Designing a minibinder against a Theionarchaea VapC toxin

The starting design was a 93-residue minibinder with two helices, set against a VapC family toxin of a type II toxin-antitoxin system from unclassified Theionarchaea. All structures and all effects of sequence changes were inferred from computed predictions, not measured.

Target sequence: MNLVLDSSVIAKLFIDEKDSDKATELLEKSSTKDIKLIASTLVFYEVGNTILKHLREKDKDGTEYMDQLFFLNIEYSSLDKALAGEAIRTARINDITYYDAVHITLSQRHKSAFVTEDKELLRKFKNAIPMKDALERIEKEPKTTNLRSL

Starting binder sequence: SEDKYEIGFGLLAKAYKRRIERAKEELEEVKELLEELEESGSDDEETKKLKKLYRKEIKALKKYIKRLERRYKAIKKLVEKEEEEEEEEERRR

Folding the sequences together gives this model.
């Protein structure tokens, strides 16, 4: 089973806010199941900007946060010409930002649920689900004998 | 402050600790399965293949756990560094 993660879900691994425990649970529980966590490389920019906003008052170096973001067991997928074209069309038709459309389009390419807490995206796209529903799907997945190669 | 730090490595450290615990539990389960086969005394080809499979899985799980433990140790150092920086900042106010 594939799950494409919203940047706000990944950001909750570093920023203690509402439902951050669900984000850590997603990372933990997917590791023993036949589950592939996927995200757009756009996440690096979106999460990087979110981290920067939280570091500004603390006068801290954020390099280690970016390092750990790269070390997550997530398959990061780069934008390509076809995905970009699909994303701009999706954004226009559904009246959403181009950034949101990139994540949605990636999830559709992978025939995957898109894991988000964004209420507008949850309403507009039937493959968009909240973390609670993603965790329920993970619980129903059987364990895999090849999980050890992670 | 009663509020925890908004940004930090604590959540990631927790996730890795739980992954290690889960992997160690799986390792013990596979070890028990292998021990049962060895105690059975069976020597047919199917039993030999299954013993080899479990030994391979045990080796892979041990390597995976060692990798997770190295990552966890590195992340814990980041948590400790943040705690020291926060204490220093509070003294400077």
């Amino acid at each position: 089973m594939n799950l494409v993660l919203d940047s706000s879900v990944i950001a909750k691994l570093f920023i203690d806010e509402k439902d951050s425990d669900k984000a850590t649970e997603l990372l933990e529980k997917s590791s023993t199941k036949d589950i592939k966590l996927i995200a757009s490389t756009l996440v690096f920019y979106e999460v990087g900007n979110t981290i920067l906003k939280h570091l500004r008052e603390k006068d801290k170096d954020g390099t280690e946060y970016m390092d750990q973001l790269f070390f997550l067991n997530i398959e990061y997928s780069s934008l390509d010409k076809a995905l970009a074209g699909e994303a701009i069309r999706t954004a226009r038709i559904n009246d959403i930002t181009y950034y949101d459309a990139v994540h949605i389009t990636l999830s559709q390419r992978h025939k995957s649920a898109f894991v988000t807490e964004d209420k507008e995206l949850l309403r507009k796209f039937k493959n968009a689900i909240p973390m609670k529903d993603a965790l329920e799907r993970i619980e129903k997945e059987p364990k895999t004998t090849n999980l050890r190669s992670l | 402050s009663e509020d925890k730090y908004e940004i930090g490595f604590g959540l990631l450290a927790k996730a890795y600790k739980r992954r290690i615990e889960r992997a160690k539990e799986e390792l013990e389960e596979v070890k028990e399965l292998l021990e049962e086969l060895e105690e059975s005394g069976s020597d047919d080809e199917e039993t030999k293949k299954l013993k080899k499979l479990y030994r391979k899985e045990i080796k892979a799980l041990k390597k995976y756990i060692k990798r997770l433990e190295r990552r966890y140790k590195a992340i814990k150092k980041l948590v400790e560094k943040e705690e020291e920086e926060e204490e220093e900042e509070e003294r400077r106010r």

Ahead of the binder's first helix, loop residues E6 and G8 formed backbone hydrogen bonds with target D16 and F14. Binder I7 nestled among target I15, I51, H54, L55 and Y65, while binder F9 lay against target F14, E64, Y65 and Q68. The first helix continued along the target from S20 to T32. The second met the target's C-terminal tail at one end and target K60, E64, Y65 and Q68 at the other. Each candidate was made by editing the template, meaning the best binder so far.

1. The first candidate carried L11H, in the first helix, where leucine had touched target L13, D16, S20 and T24. Introduced into the binder, L11H gave an improved predicted affinity. Histidine stayed against target L13, D16 and S20 and added hydrogen bonds to D16 and T24. This patch is largely polar, so a ring able both to pack and to hydrogen-bond probably suited it better than leucine did. The candidate became the template.

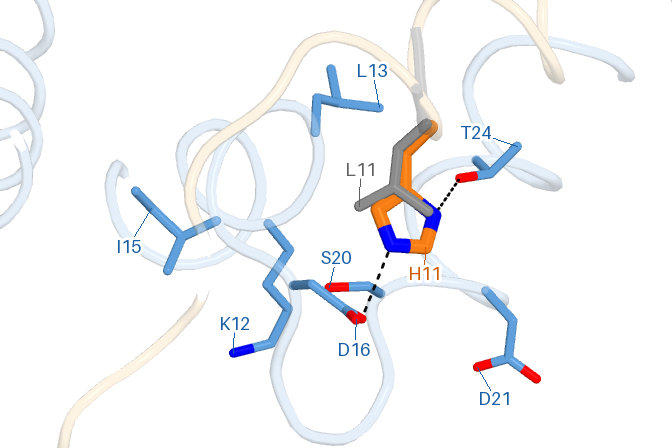
Binder edit L11H, with the old side chain in gray, the new one in orange, and target residues including L13, D16, S20 and T24 in blue. Only one of the repeated predictions is pictured each time, with dashes for its possible hydrogen bonds; the text follows the consensus of the predictions, so the two can differ.

2. This candidate combined I7V, F9S and R22D. Binder I7 and F9 had both leaned on target Y65 and its neighbors, while binder R22 formed a salt bridge with target E28, close to the like charge of K29. Predicted binding strength for the variant seemed far lower than for the template. The binder could not be placed reliably, so there were no new contacts to read. Shrinking two hydrophobic side chains may have undone an anchor, but the charge reversal could not be judged separately. The template was kept.

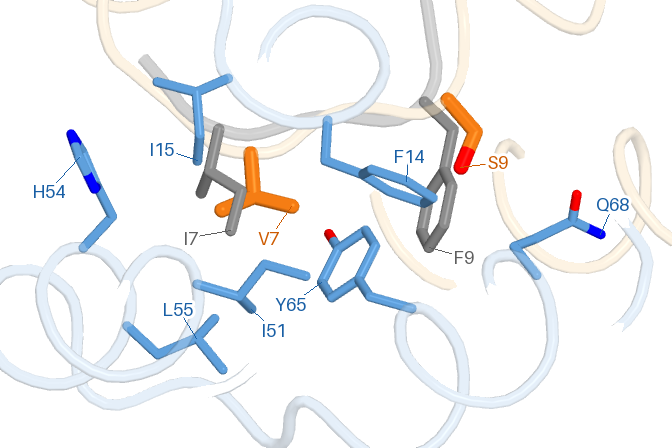
Binder edits I7V and F9S, with target F14, I15, I51, H54, L55, Y65 and Q68.

3. The edit L78R replaced a second-helix leucine that had rested on target E64 and Q68. Relative to the template, L78R greatly weakened the modelled association with the target. No dependable bound arrangement emerged. Although a nearby glutamate might seem to invite arginine, the site probably favored compact, nonpolar packing against the carbon portions of the target's side chains. Leucine stayed.

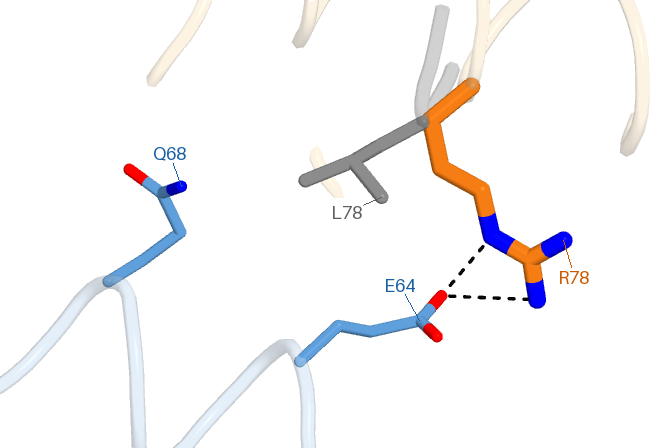
Binder edit L78R beside target E64 and Q68.

4. Next came L12A with E57G. Binder L12 had touched target Q68, and binder E57 had touched target T145. For this variant, predicted affinity fell relative to the template. Binder A12 met target F14 and made a backbone hydrogen bond with target L13, while binder G57 only grazed target L147. The hydrogen bond from binder H11 to target T24 disappeared, as did the salt bridge from binder E26 to target R148. Reduced side-chain bulk or a helix loosened by glycine could have been responsible. Neither edit was retained.

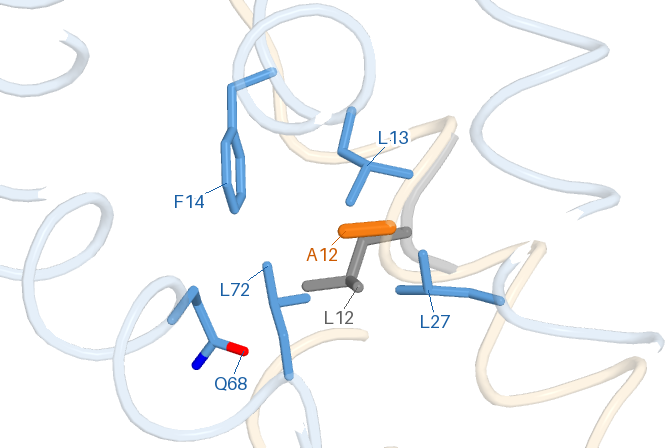
Binder edit L12A, with target L13, F14, L27, Q68 and L72.

5. This candidate paired I7L with R71L. Binder I7 had occupied the pocket around target I15, I51 and L55, and binder R71 had hydrogen-bonded to target Q68 while lying against target F71. In the presence of these edits, predicted binding appeared sharply diminished. The binder's position was too uncertain to assign contacts. The pocket may have needed the branching of isoleucine, or the arginine's hydrogen bond may have mattered, or both. The template was unchanged.

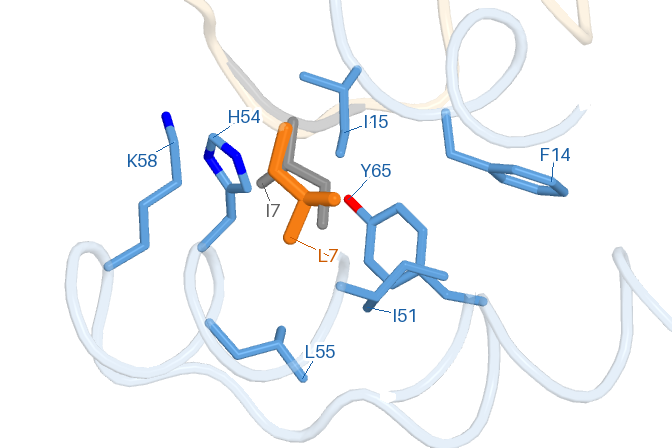
Binder edit I7L among target I15, I51, H54, L55 and Y65.

6. The edits Y5S and R19M came together. Binder Y5 had lain against target I15 and E17, while binder R19 ran along target L27, E28 and S31 and hydrogen-bonded to the L27 backbone. Introduced into the binder, the pair gave an improved computed affinity. Binder S5 made only glancing contact, and binder M19 kept the arginine's packing partners without the hydrogen bond. Elsewhere, binder A15 and I75 settled against target T24 and Q68, respectively, although binder R18 lost its salt bridge to target E28. Methionine plausibly covered target L27 without the cost of partly burying a charge, but neither edit was tested alone. Both entered the template.

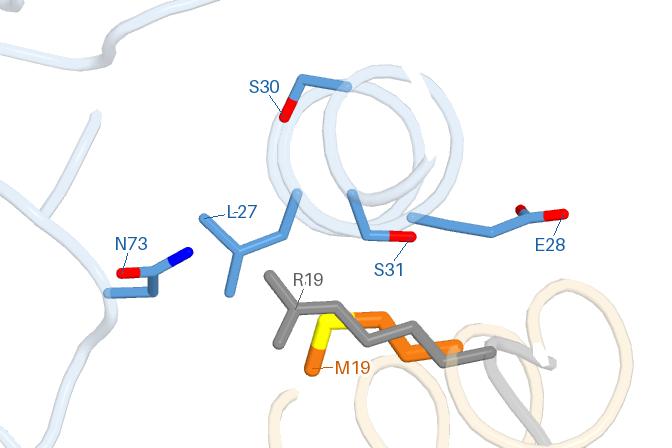
Binder edit R19M, with target L27, E28, S30, S31 and N73.

7. This candidate carried F9M and I75H. Binder F9 had contacted target E64, Y65 and Q68, and binder I75 had also touched that glutamine. Expected binding strength for the variant seemed much lower than for the template. The prediction offered no trustworthy placement. Exchanging a rigid ring for a flexible chain, putting a polar ring in place of isoleucine, or both, may have disrupted packing around target Q68. The edits were dropped.

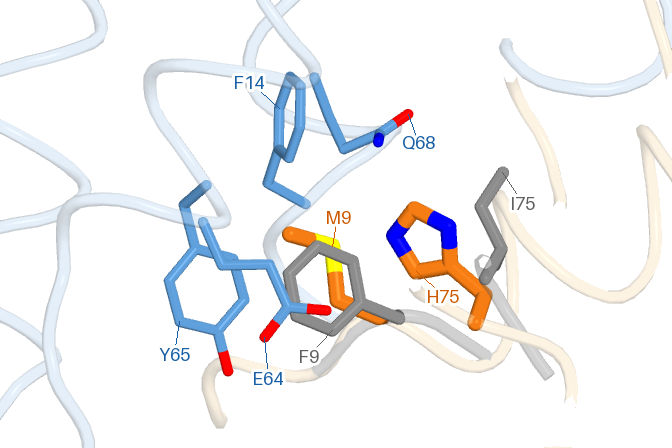
Binder edits F9M and I75H near target F14, E64, Y65 and Q68.

8. Here F9L was combined with L78E. Binder F9 had sat against target E64, Y65 and Q68, and binder L78 against target E64. Relative to the template, the pair weakened the predicted association. Binder L9 touched target F14 and Y65 but no longer E64 or Q68, and binder E78 merely brushed target Y65. Leucine probably covered less of this surface than phenylalanine, and the new glutamate may have been repelled by target E64. Salt bridges gained elsewhere evidently did not compensate, and the template stood.

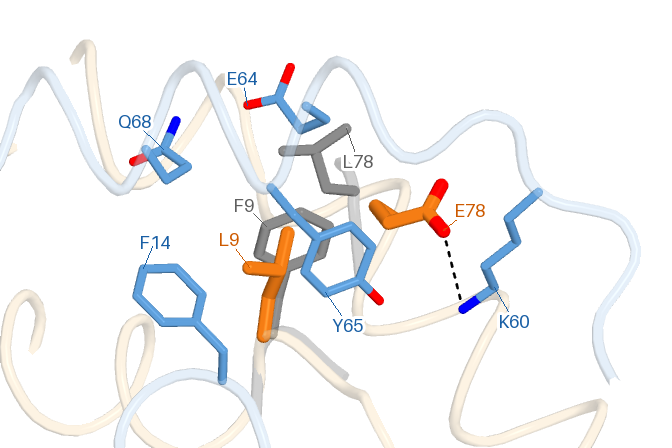
Binder edits F9L and L78E, with target F14, K60, E64, Y65 and Q68.

9. The edits E57D and E82P both lay in the second helix. Binder E57 had rested on target T145, and binder E82 had hydrogen-bonded to target Y65. For this variant, modelled affinity fell relative to the template. The shorter aspartate scarcely reached target T145, proline held no lasting contact, and the binder shifted on the target. Proline lacks the backbone NH that a helix uses for hydrogen bonding, so distortion may have compounded the lost contacts. Neither edit was carried forward.

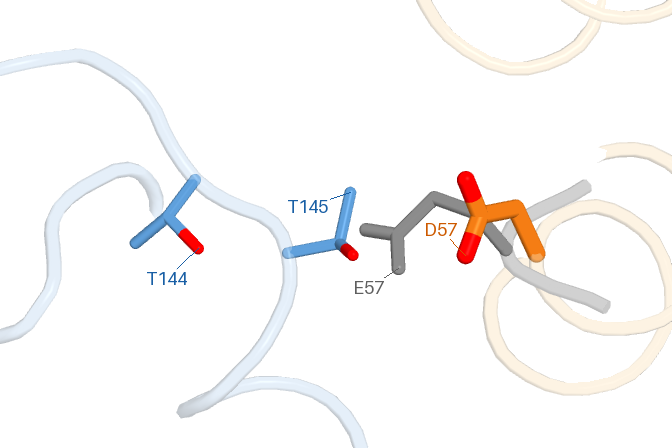
Binder edit E57D beside target T144 and T145.

10. This candidate joined E26Y to Y64F. Binder E26 had formed a salt bridge with target K143 and a hydrogen bond with target T145, whereas binder Y64 only skimmed target S31. In the presence of these edits, predicted binding appeared enhanced. Binder Y26 lay against target T32 and K143 and hydrogen-bonded to the backbone of target T144, while binder F64 made fuller contact with target S31. Broader aromatic packing may have outweighed the lost salt bridge, though each edit's share was unknown. This became the template.

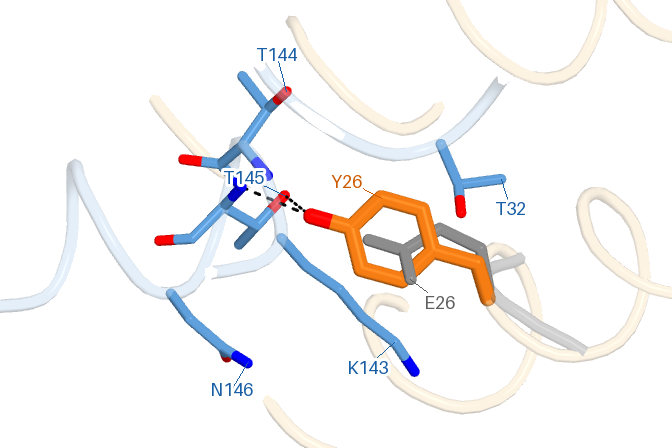
Binder edit E26Y, with target T32, K143, T144, T145 and N146.

11. The next edits were S5Y, H11Y and Y26S. Binder S5 had hardly touched target K58, binder H11 had contacted target L13, D16 and S20, and binder Y26 had engaged target T32, K143 and T144. Introduced into the binder, the three edits compromised the predicted affinity. Binder Y5 returned to target I15 and E17, and binder Y11 kept the hydrogen bond to target D16 while reaching D21 and T24. Binder S26, however, retained only faint contact. Losing the ring there was a plausible cause, although the other edits could also have contributed. All three were discarded.

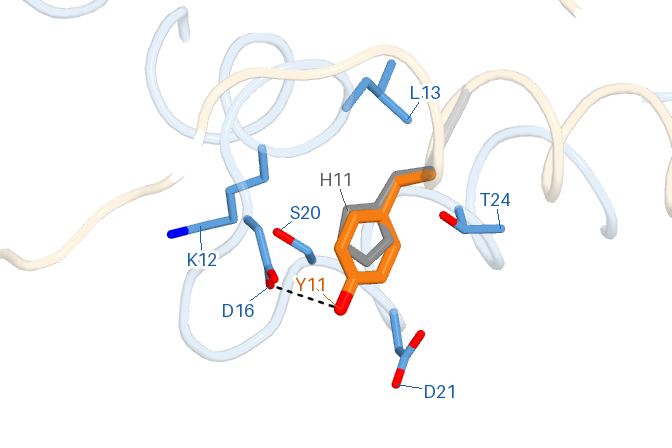
Binder edit H11Y among target L13, D16, S20, D21 and T24.

12. This candidate combined R18G, R22D and E57M. Binder R18 had touched target E28, and binder R22 had formed a salt bridge with it while contacting target K29 and T32. Binder E57 had only brushed the target's tail. Computed binding strength for the variant seemed higher than for the template. Binder M57 settled on target T145 and L147, and binder K56 and L61 gained contact with target L147 and L150, respectively. Binder G18 offered little contact, and binder D22 sat against the like charge of target E28, so their contacts did not explain the gain. Nonpolar packing on the tail may have outweighed those apparent costs, but no edit was isolated. All three entered the template.

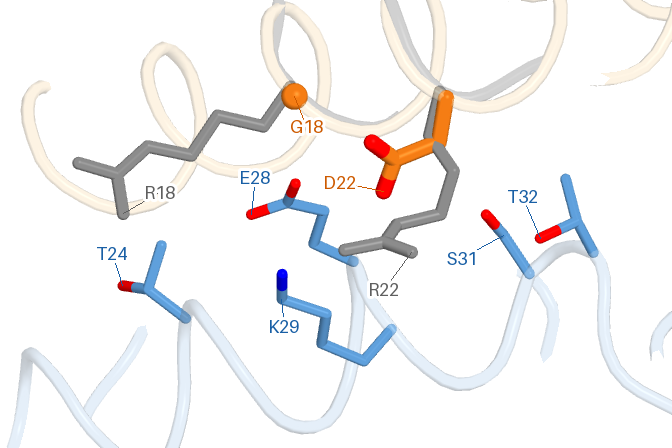
Binder edits R22D and R18G, with target T24, E28, K29, S31 and T32.

13. The edit E89L lay near the end of the second helix, where glutamate had just grazed target K58. Relative to the template, E89L did not appreciably alter the predicted association. Leucine found no consistent partner, suggesting that this position lay outside the working interface. The template kept its glutamate.

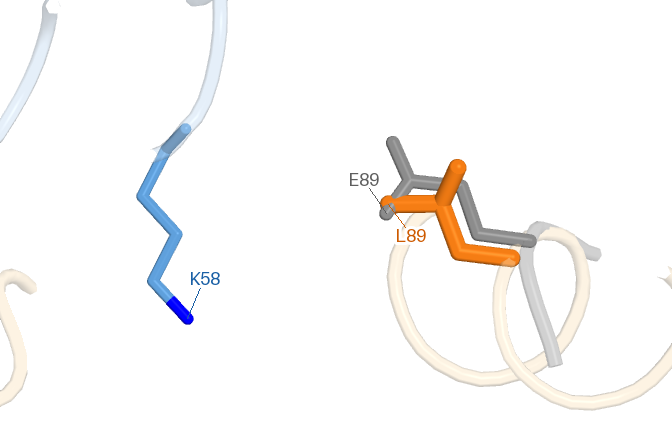
Binder edit E89L, shown with target K58.

14. The edit R67H replaced a second-helix arginine that had made marginal contact with target L150. For the R67H variant, expected affinity stayed about level with the template. Histidine made no stable contact, and binder L78 took over from binder I75 against target Q68. The arginine had probably contributed little, and the edit was not adopted.

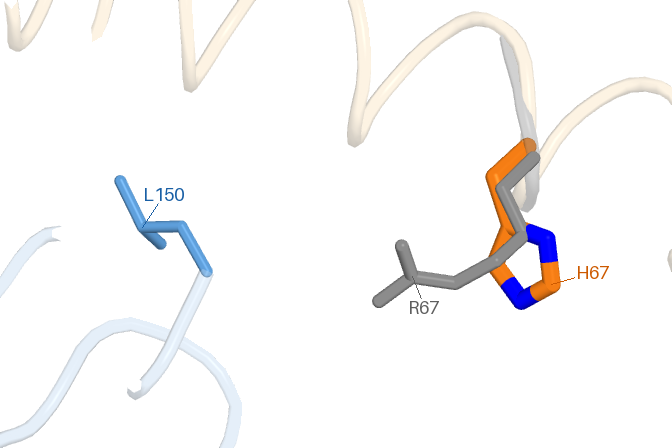
Binder edit R67H, shown with target L150.

15. The edit M57I changed the methionine that had rested on target T145 and L147. In the presence of M57I, modelled binding appeared essentially unaffected. Isoleucine touched the same residues, suggesting that either hydrophobic shape could serve there. The template retained methionine.

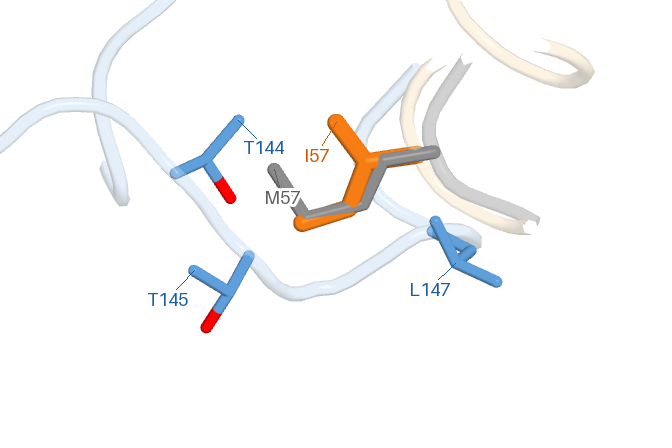
Binder edit M57I beside target T144, T145 and L147.

The best design overall was candidate 12, which carried Y5S, L11H, R18G, R19M, R22D, E26Y, E57M and Y64F. It was predicted to bind far better than the starting design, and its interface was modelled with confidence.

Final binder sequence: SEDKSEIGFGHLAKAYKGMIEDAKEYLEEVKELLEELEESGSDDEETKKLKKLYRKMIKALKKFIKRLERRYKAIKKLVEKEEEEEEEEERRR

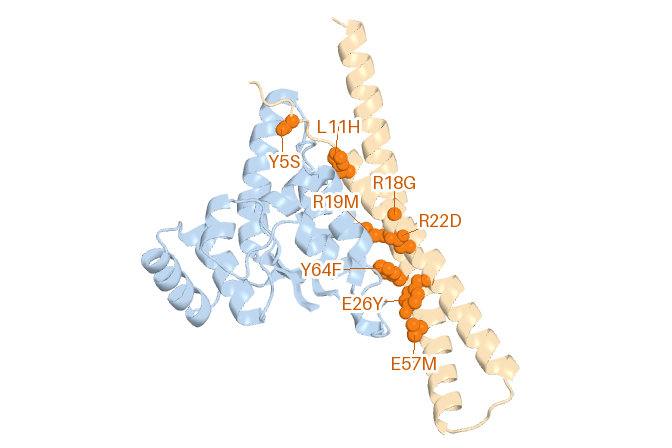
The whole final complex, with the target in pale blue, the binder in pale orange, and side chains that differ from the start as orange spheres.

Against this target, the predictions favored a binder loop whose backbone paired with target F14 and D16, with binder I7 filling the pocket around target I15, I51 and L55. Beside it, they favored aromatic F9 and aliphatic L12, I75 and L78 on the binder, covering the surface around target E64, Y65 and Q68, with binder R71 and E82 supplying hydrogen bonds. Among these positions only 78 was edited alone, so the other preferences were less certain.

Along the binder's first helix, the predictions favored histidine at position 11, hydrogen-bonded to target D16. As parts of combined edits, they also favored methionine at binder position 19 over target L27, tyrosine at 26 against target K143 and T144, and hydrophobic side chains at 57 and 64 toward the target's tail. Binder positions 67 and 89 tolerated the edits tried, and the arginines at 18 and 22 could be given up when methionine came in at 57. The predictions argued against a charge at binder position 78, and against combinations that replaced I7 or F9, cut position 12 or 26 down to a small side chain, or put glycine at 57 or proline at 82.